Scientist: The target is Immunity protein 8 from Bacteroidota: MEDLIERVWEHSQNNPEGFTLNLETLRPVKFGISVAYFETQNSHDKESLEKVISHALRHEKIVGGWLNYGNGKFYFDSVRIFKNSELEEAIEFAKDNEQLKIYDLTNLKEINIAKG

The starting nanobody, numbered sequentially like the target, is: QVQLVETGGGLVQPGGSLRLSCTASGFDLGGHMDNWVRQAPGKGLEWLSGIIGEGLRAYYADSVKGRFTISRDNAKNTLYLQMNSLQPDDTAVYFCARSVQTYHGRRFEYWGQGTQVTVSS

The predicted pose of the binder on its target:
């Protein structure tokens, strides 16, 4: 656990543009749609990263990260990956988890969930 | 209308230095994150450095930390990358790019055309 926390923390320092990382392989997830779980919101320090990793290990074993441009802090999420053919399922999961945006890893673009 | 233009590339000997410039038109730098990214022959894109906001928070990949310095001149709407201690492995096309805040993956809104840096004897 502590070694995994340090590995994920170091990854965030080298990927401030955002990432989705498989915890078993320690390799980037390159395809699919990444959707965060509600339980891991506002996780931007090592204590909360431990909580995120613990959640991910009980679920999909995948962690997402992103840099908040407003405050300069890096945030972590436990995520679920959907196939691109499962876009509607991903949108439903996002709504159930109160997510306003999800990320399409295959096409490298963000999808808005909130009605505009 | 929107354009990023890199300059300052060239041929340099190992251990040498170069300063890259990227001038933006059609938008102002600093509203999001301004980045340097490179692509070596036959390889994928490698993010190197980025700078955000008026506070000029700078970020560096481990591969260039201590050797490269990012900076921005708001009056000239120009992003810079000072590259020191260059090695043959730094040979690549260098791009500047504007990223927007997103989740779990990169989102680069605008890209330059790139400038070639070649480090060779």
């Amino acid at each position: 656990m502590e070694d995994l926390i340090e590995r994920v923390w170091e990854h965030s320092q080298n990927n401030p543009e955002g990432f989705t990382l498989n915890l078993e392989t320690l390799r980037p997830v390159k395809f699919g749609i990444s959707v965060a779980y509600f339980e891991t919101q506002n996780s931007h320090d090592k204590e909360s990263l431990e909580k995120v990793i613990s959640h991910a290990l009980r679920h999909e074993k995948i962690v997402g990260g992103w840099l908040n441009y407003g405050n300069g802090k890096f945030y972590f999420d436990s995520v679920r990956i959907f196939k691109n053919s499962e876009l509607e399922e991903a949108i439903e999961f996002a709504k159930d988890n109160e997510q306003l945006k999800i990320y399409d890893l295959t096409n490298l673009k963000e999808i808005n969930i909130a009605k505009g | 209308q929107v354009q990023l233009v890199e300059t300052g590339g060239g041929l340099v000997q190992p251990g040498g230095s170069l300063r890259l410039s990227c001038t933006a038109s059609g938008f102002d730098l600093g509203g999001h994150m301004d980045n340097w990214v490179r692509q070596a022959p036959g390889k994928g894109l490698e993010w190197l450095s980025g700078i955000i906001g008026e506070g000029l928070r700078a970020y560096y990949a481990d591969s260039v930390k201590g050797r490269f310095t990012i900076s921005r001149d708001n009056a000239k709407n120009t992003l810079y990358l000072q590259m020191n201690s260059l090695q043959p492995d730094d040979t690549a096309v260098y791009f500047c790019a504007r990223s927007v805040q997103t989740y779990h993956g990169r989102r680069f809104e605008y890209w330059g055309q790139g400038t070639q840096v070649t480090v060779s004897s």

Colleague: Every structure and binding outcome here is computed, not measured.

Scientist: What does p.Phe108Tyr do in the binder's CDR3?

Colleague: It ranks better and becomes the current lead. Phenylalanine only grazes target Glu17, whereas tyrosine rests against it and forms a hydrogen bond. The added hydroxyl probably explains the gain, despite binder His32 loosening from target Tyr69.

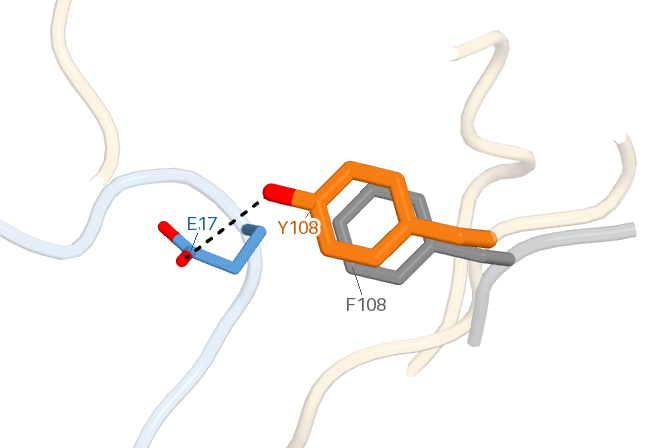
The change p.Phe108Tyr beside target Glu17, with the old side chain gray, the new one orange and the target blue. These views use one predicted model apiece and draw its polar contacts as dashes; the discussion ignores those that don't recur across predictions.

Scientist: And adding p.His32Tyr/p.Ser99Arg/p.Tyr108Leu?

Colleague: That design ranks far worse, with no reliable placement on the target. In the current lead, Ser99 and Tyr108 hydrogen-bond to target Tyr69 and Glu17 respectively, while CDR1's His32 contributes little contact. Removing those hydroxyls may matter, but the changes cannot be separated.

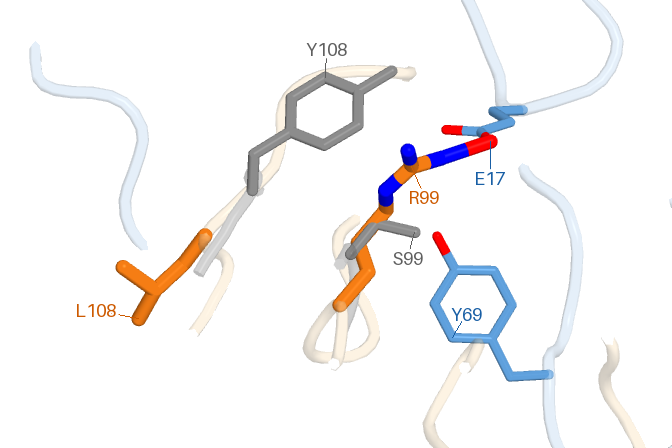
Changes p.Ser99Arg/p.Tyr108Leu with target Glu17 and Tyr69.

Scientist: How about p.Met33Phe/p.Thr102Ile/p.Arg107Tyr?

Colleague: It is predicted to bind far worse. Binder Met33 lies against target Leu67 and Tyr69, while Thr102 hydrogen-bonds to target Glu110 and Arg107 sits near that acid. Less polar replacements may suit the carboxylate poorly, though their contacts are uncertain.

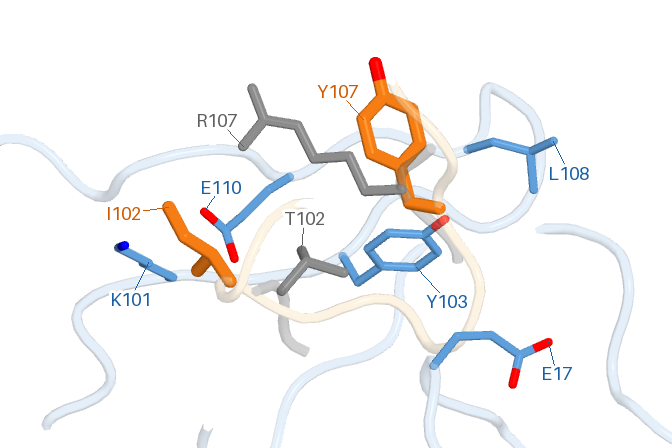
Changes p.Thr102Ile/p.Arg107Tyr overlaid on the lead's pose, with target Tyr103 and Glu110.

Scientist: What about p.Gln101Thr alone?

Colleague: This is predicted to be very harmful, leaving no trustworthy pose. The CDR3 glutamine lies along target Asn68 and Tyr69 and hydrogen-bonds to the latter's backbone. Threonine is also polar, but probably too short to reach.

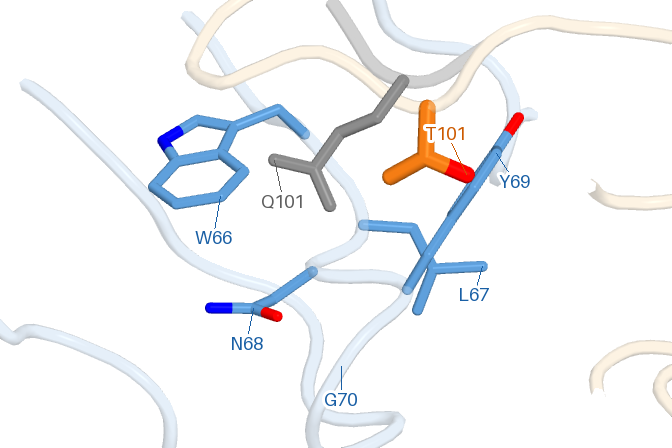
The change p.Gln101Thr overlaid on the lead's pose, with target Asn68 and Tyr69.

Scientist: Where does p.Arg57Ser/p.Ser99Gly/p.His104Phe land?

Colleague: It ranks far worse, and its position is unresolved. Binder His104 hydrogen-bonds to target Ser34 and Asp77, which a phenylalanine ring cannot do. The design also removes Ser99's hydroxyl and shortens Arg57, which touches target Asn71 and Gly72, so several causes are plausible.

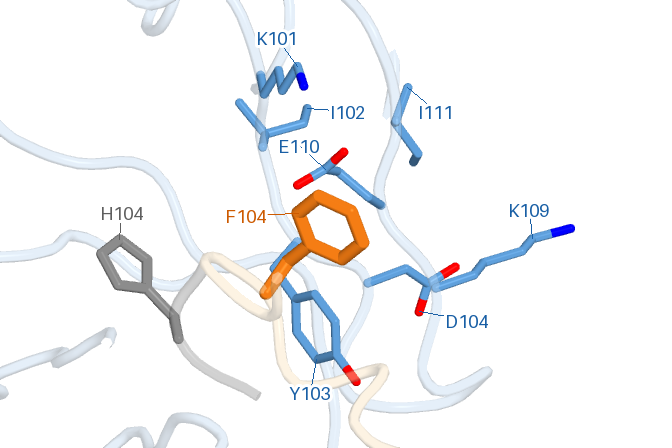
The change p.His104Phe overlaid on the lead's pose, with target Lys101, Tyr103 and Glu110.

Scientist: What does p.Thr102Ile do by itself?

Colleague: Predicted binding is far worse, with no dependable pose. Threonine sits against target Tyr103 and hydrogen-bonds to target Glu110. Isoleucine keeps the branching but trades the hydroxyl for hydrocarbon, suggesting that this spot needs a small polar group.

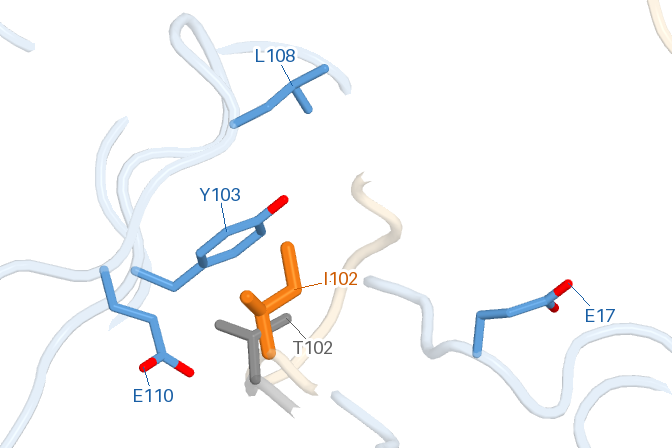
The change p.Thr102Ile with target Tyr103, Leu108 and Glu110.

Scientist: And p.Ile52Trp in CDR2?

Colleague: It ranks far worse than the current lead. Isoleucine nestles against target Tyr69. The much larger indole may crowd that ring, although the model is too uncertain to show a clash.

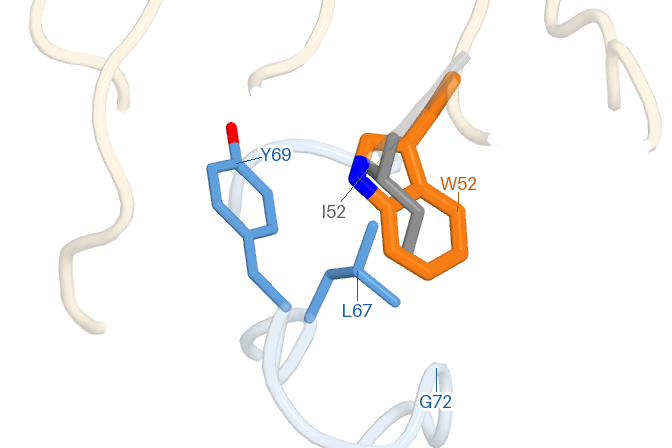
The change p.Ile52Trp with target Leu67, Tyr69 and Gly72.

Scientist: What happens with p.Tyr103Gly in the binder?

Colleague: The change is predicted to be very harmful, and no clear complex emerges. This tyrosine contacts target Trp66, Lys101 and Glu110. Glycine removes the whole packing surface and may also make CDR3 floppier.

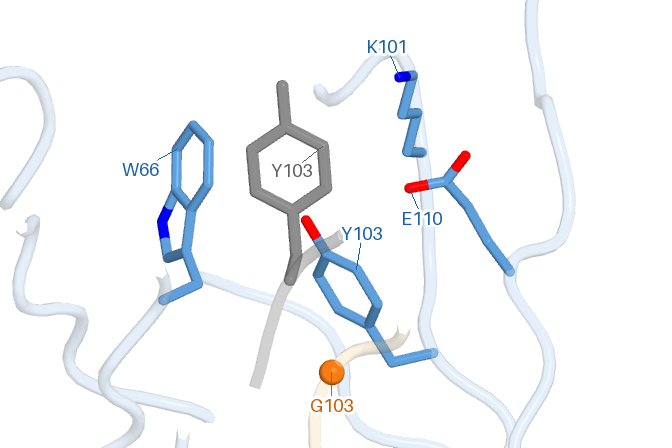
The change p.Tyr103Gly with target Trp66, Lys101 and Glu110.

Scientist: How does p.Thr102Gln/p.Gly105Ile/p.Tyr108Trp fare?

Colleague: It ranks far worse and cannot be placed reliably. Binder Gly105 skims target Glu17, Gly18 and Phe19, where isoleucine may not fit. The other changes enlarge the hydrogen-bond partners of target Glu110 and Glu17, possibly spoiling their geometry.

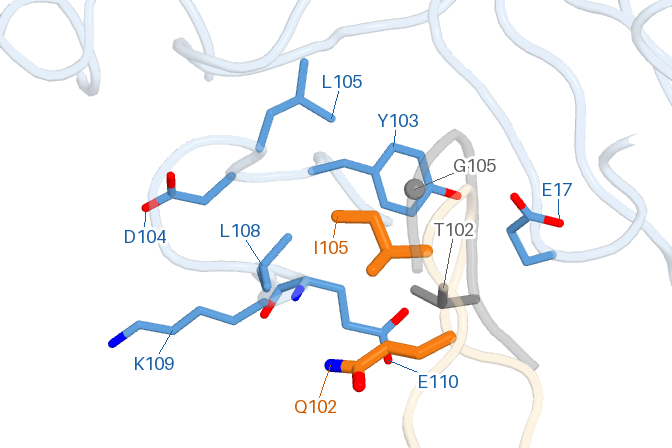
Changes p.Thr102Gln/p.Gly105Ile with target Glu17, Tyr103 and Glu110.

Scientist: And p.Val100His/p.Gln101Phe/p.His104Phe?

Colleague: This combination is predicted to bind far worse. Binder Val100 only brushes target Tyr69, but Gln101 hydrogen-bonds to that residue's backbone, and His104 to target Ser34 and Asp77. The phenylalanines plausibly leave those partners unsatisfied, though no firm pose confirms it.

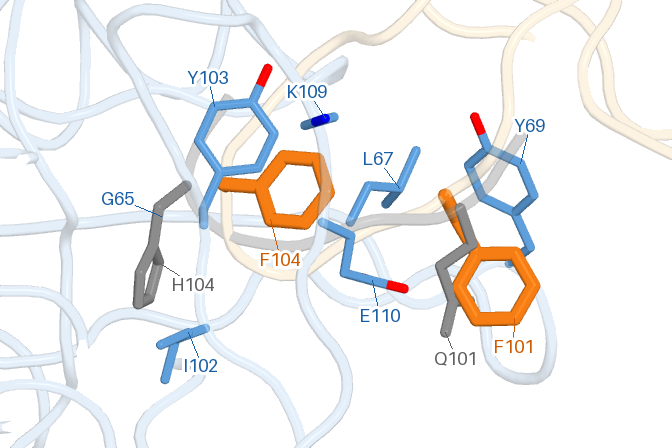
Changes p.Gln101Phe/p.His104Phe overlaid on the lead's pose, with target Gly65, Leu67 and Tyr69.

Scientist: What comes of p.Ser99Val/p.Tyr103Trp/p.His104Tyr?

Colleague: Together they rank far worse, and the new contacts are unknown. Valine cannot keep serine's hydrogen bond to target Tyr69. Meanwhile, neighbouring rings both grow, one beside target Trp66 and the other beside Asp77. No single change can be blamed.

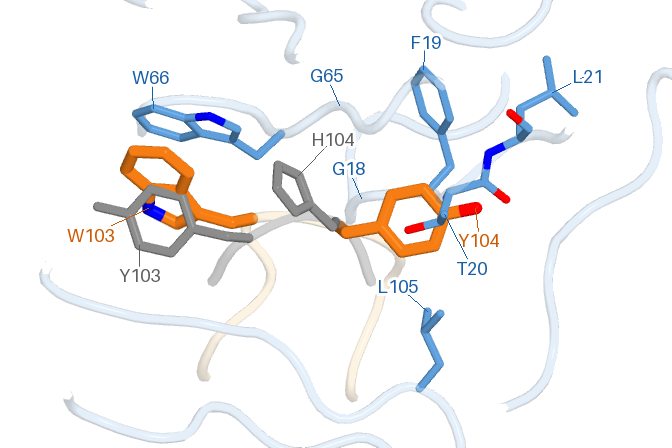
Changes p.Tyr103Trp/p.His104Tyr overlaid on the lead's pose, with target Phe19, Thr20 and Trp66.

Scientist: What about p.Tyr59Arg/p.Tyr103Phe/p.Tyr108Phe?

Colleague: They are predicted to be very harmful as a set, with no settled pose. The last undoes the earlier gain at target Glu17. CDR2 also loses Tyr59, which meets target Leu67 and hydrogen-bonds to the backbone of target Gly72. Whether binder Tyr103 needs its hydroxyl remains open.

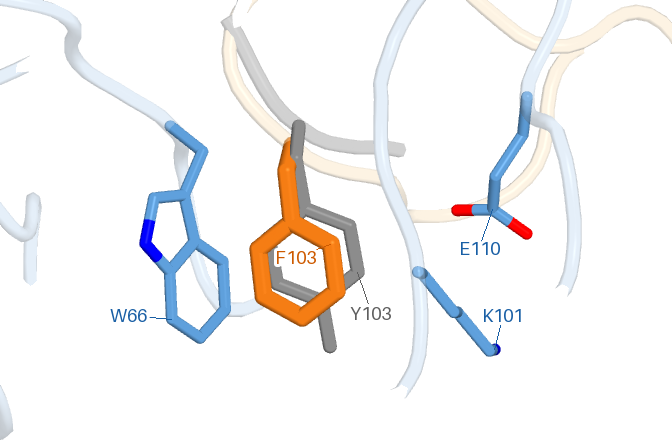
The change p.Tyr103Phe with target Trp66, Lys101 and Glu110.

Scientist: How does p.Arg106Pro fare?

Colleague: It is predicted to be helpful and joins Tyr108 in the current lead. Like arginine, proline leans on target Glu17 and hydrogen-bonds through its backbone to target Tyr103. Binder Tyr59 gains contact with target Phe74, while Tyr108 loses its hydrogen bond to Glu17. That exchange hardly explains the gain; proline may instead steady CDR3's shape.

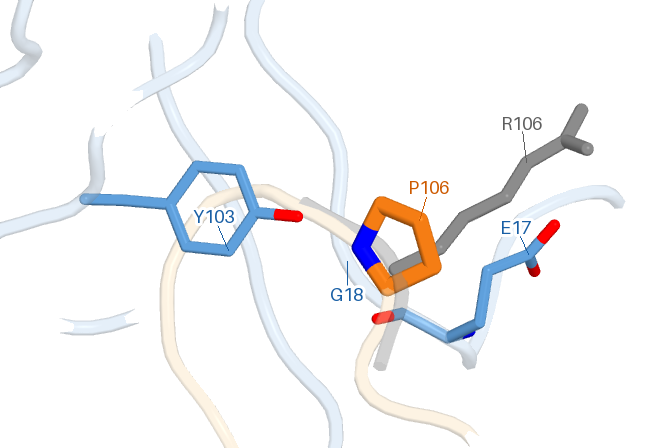
The change p.Arg106Pro with target Glu17, Gly18 and Tyr103.

Scientist: And p.Thr102Gly/p.Tyr103Leu/p.His104Tyr on that background?

Colleague: The design ranks worse. Leucine retains contact with target Trp66 and Lys101, and the new tyrosine reaches target Ala36 and Val79. However, position 102 loses its hydrogen bond to target Glu110, position 104 its backbone pairing with target Thr20 and Gly65, and binder Tyr59 its bond to target Gly72. Broader packing apparently fails to compensate.

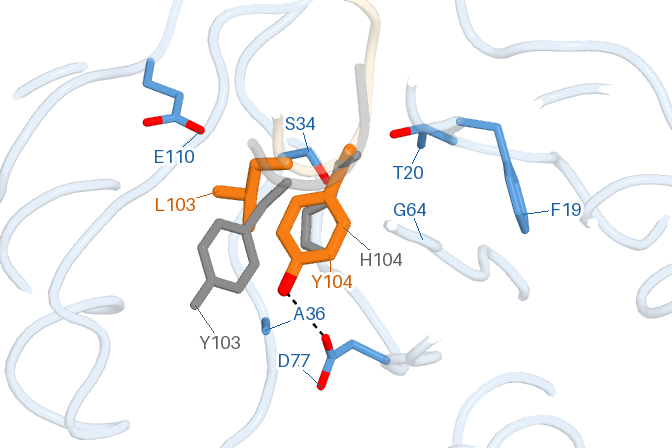
Changes p.Tyr103Leu/p.His104Tyr with target Thr20, Ala36, Asp77 and Glu110.

Scientist: What does p.Tyr103Gly do with Pro106 present?

Colleague: It is predicted to bind worse, though a pose survives this time. Packing against target Trp66 and Lys101 disappears. Glycine's backbone hydrogen-bonds to target Glu110, but binder Thr102 loses its own bond there, and His104 unpairs from target Gly65. The ring may therefore help position its neighbours.

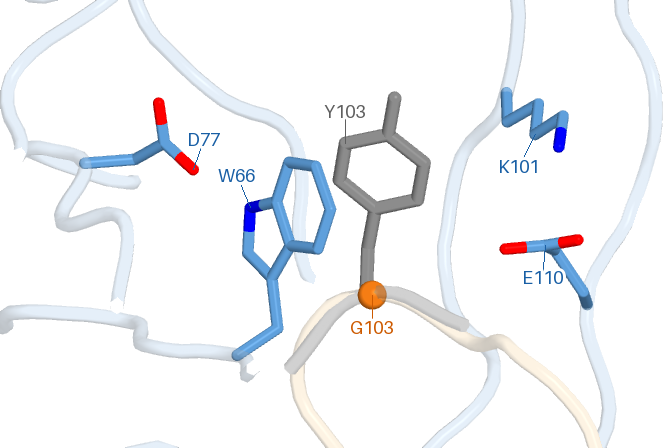
The change p.Tyr103Gly with target Trp66, Asp77, Lys101 and Glu110.

Scientist: How about p.Gly105Thr/p.Pro106Glu/p.Tyr108His?

Colleague: That ranks far worse. Threonine makes only light contact, as glycine does, and histidine hydrogen-bonds to target Glu17. But replacing proline with glutamate puts a negative charge beside that same acid. Repulsion is a likely contributor, as is the loss of binder Ser99's bond to target Tyr69.

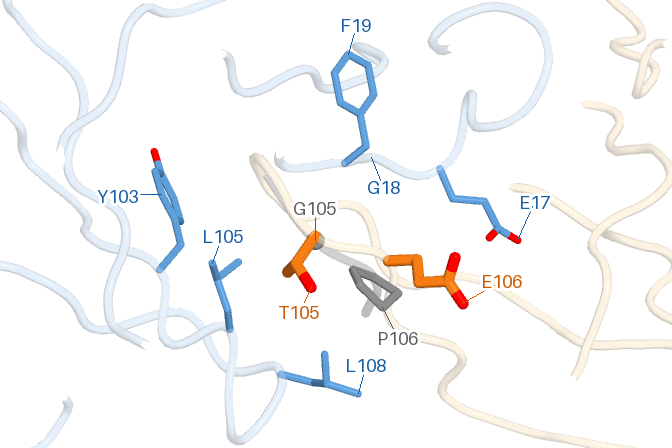
Changes p.Gly105Thr/p.Pro106Glu with target Glu17, Phe19 and Leu105.

Scientist: And p.Gly31Asp/p.Gly55Ile/p.His104Tyr?

Colleague: This design is predicted to bind better, and all three changes enter the current lead. Tyr104 gives up histidine's hydrogen bond to target Ser34 but keeps the one to Asp77, along with backbone pairing to target Phe19, Thr20 and Gly65. Its larger ring adds packing against target Ala36, Trp66, Val79 and Tyr103.

Neither replaced glycine has a steady contact; Asp31 has none either, and Ile55 just grazes target Tyr69. Elsewhere, binder Ile52 reaches target Leu67, and Tyr108 regains its bond to target Glu17. Tyr104 offers a plausible explanation, but it is never tested alone and also appears in designs that rank worse.

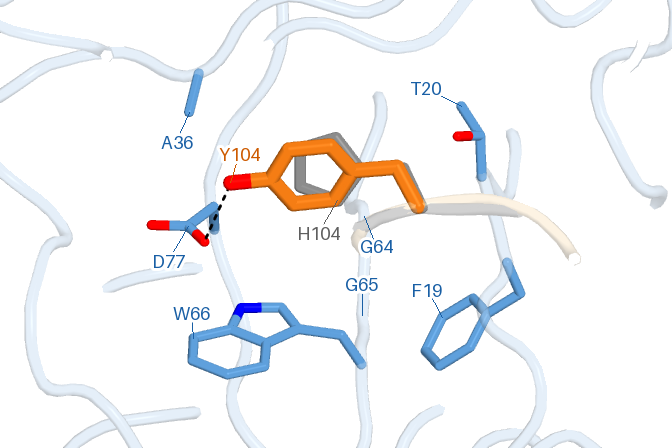
The change p.His104Tyr with target Thr20, Ala36, Trp66 and Asp77.

Scientist: What follows from p.Ser99Val/p.Val100Leu/p.Pro106Phe?

Colleague: Far worse predicted binding, without a credible pose. Valine removes the hydroxyl that bonds to target Tyr69, and leucine enlarges a residue that only skirts that ring. Phenylalanine replaces the compact proline against target Glu17 and Tyr103. Lost polarity, crowding or a looser loop could each contribute.

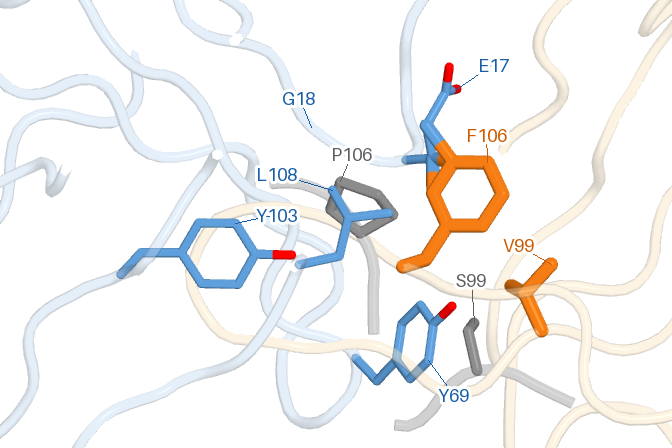
Changes p.Ser99Val/p.Pro106Phe with target Glu17, Tyr69 and Tyr103.

Scientist: And p.Gly105Ala?

Colleague: It is predicted to be harmless, ranking about the same, so the current lead keeps glycine. Alanine adds faint contact with target Leu105 and Leu108. Gains elsewhere, including a hydrogen bond from binder Thr102 to target Tyr103, seem to offset lost packing at target Asn14, Trp66 and Phe74.

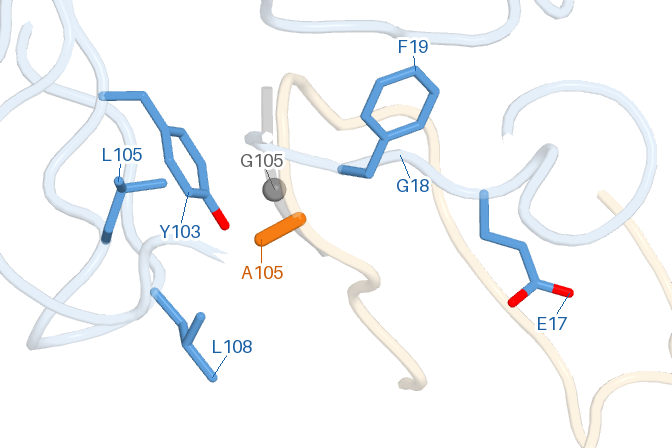
The change p.Gly105Ala with target Phe19, Leu105 and Leu108.

Scientist: Which design is best overall?

Colleague: The one carrying p.Gly31Asp/p.Gly55Ile/p.His104Tyr/p.Arg106Pro/p.Phe108Tyr. It ranks far better than the start, with a moderately confident predicted interface. Its sequence is: QVQLVETGGGLVQPGGSLRLSCTASGFDLGDHMDNWVRQAPGKGLEWLSGIIGEILRAYYADSVKGRFTISRDNAKNTLYLQMNSLQPDDTAVYFCARSVQTYYGPRYEYWGQGTQVTVSS

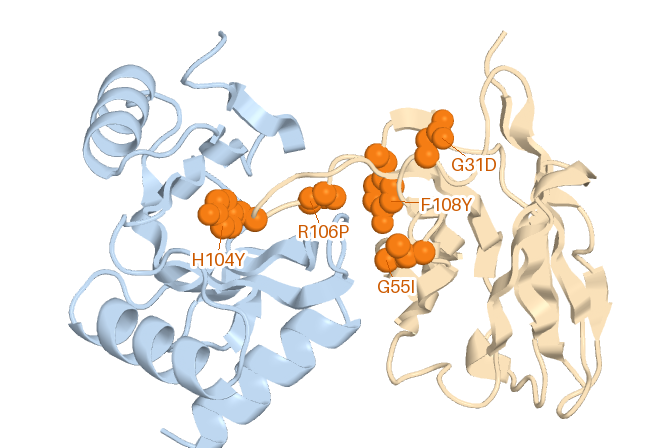
The final complex, with the target pale blue, the binder pale orange and side chains differing from the start as orange spheres.

Scientist: So what does this target want from a binder?

Colleague: The predictions favor a CDR3 that combines well-placed polar groups with aromatic packing. That means Ser99's hydroxyl and Gln101's long amide at target Tyr69, Thr102's hydroxyl and Arg107's positive charge at target Glu110, and Tyr108 at target Glu17. Binder Tyr103 covers target Trp66 and Lys101, while position 104 suits a ring that can hydrogen-bond to target Asp77 with its backbone pairing intact. Glycine or alanine fits at 105, and proline is favored at 106. Single changes support the choices at 101, 102, 103, 105, 106 and 108; the rest are less certain.

Outside CDR3, binder Met33, Ile52 and Tyr59 cover the target's Leu67 and Tyr69 patch, and framework Trp47 and Asp62 meet target Asn14. The predictions argue against tryptophan at 52, threonine at 101, isoleucine at 102 and glycine at 103. More tentatively, they disfavor phenylalanine at 104 and an acid at 106 facing target Glu17.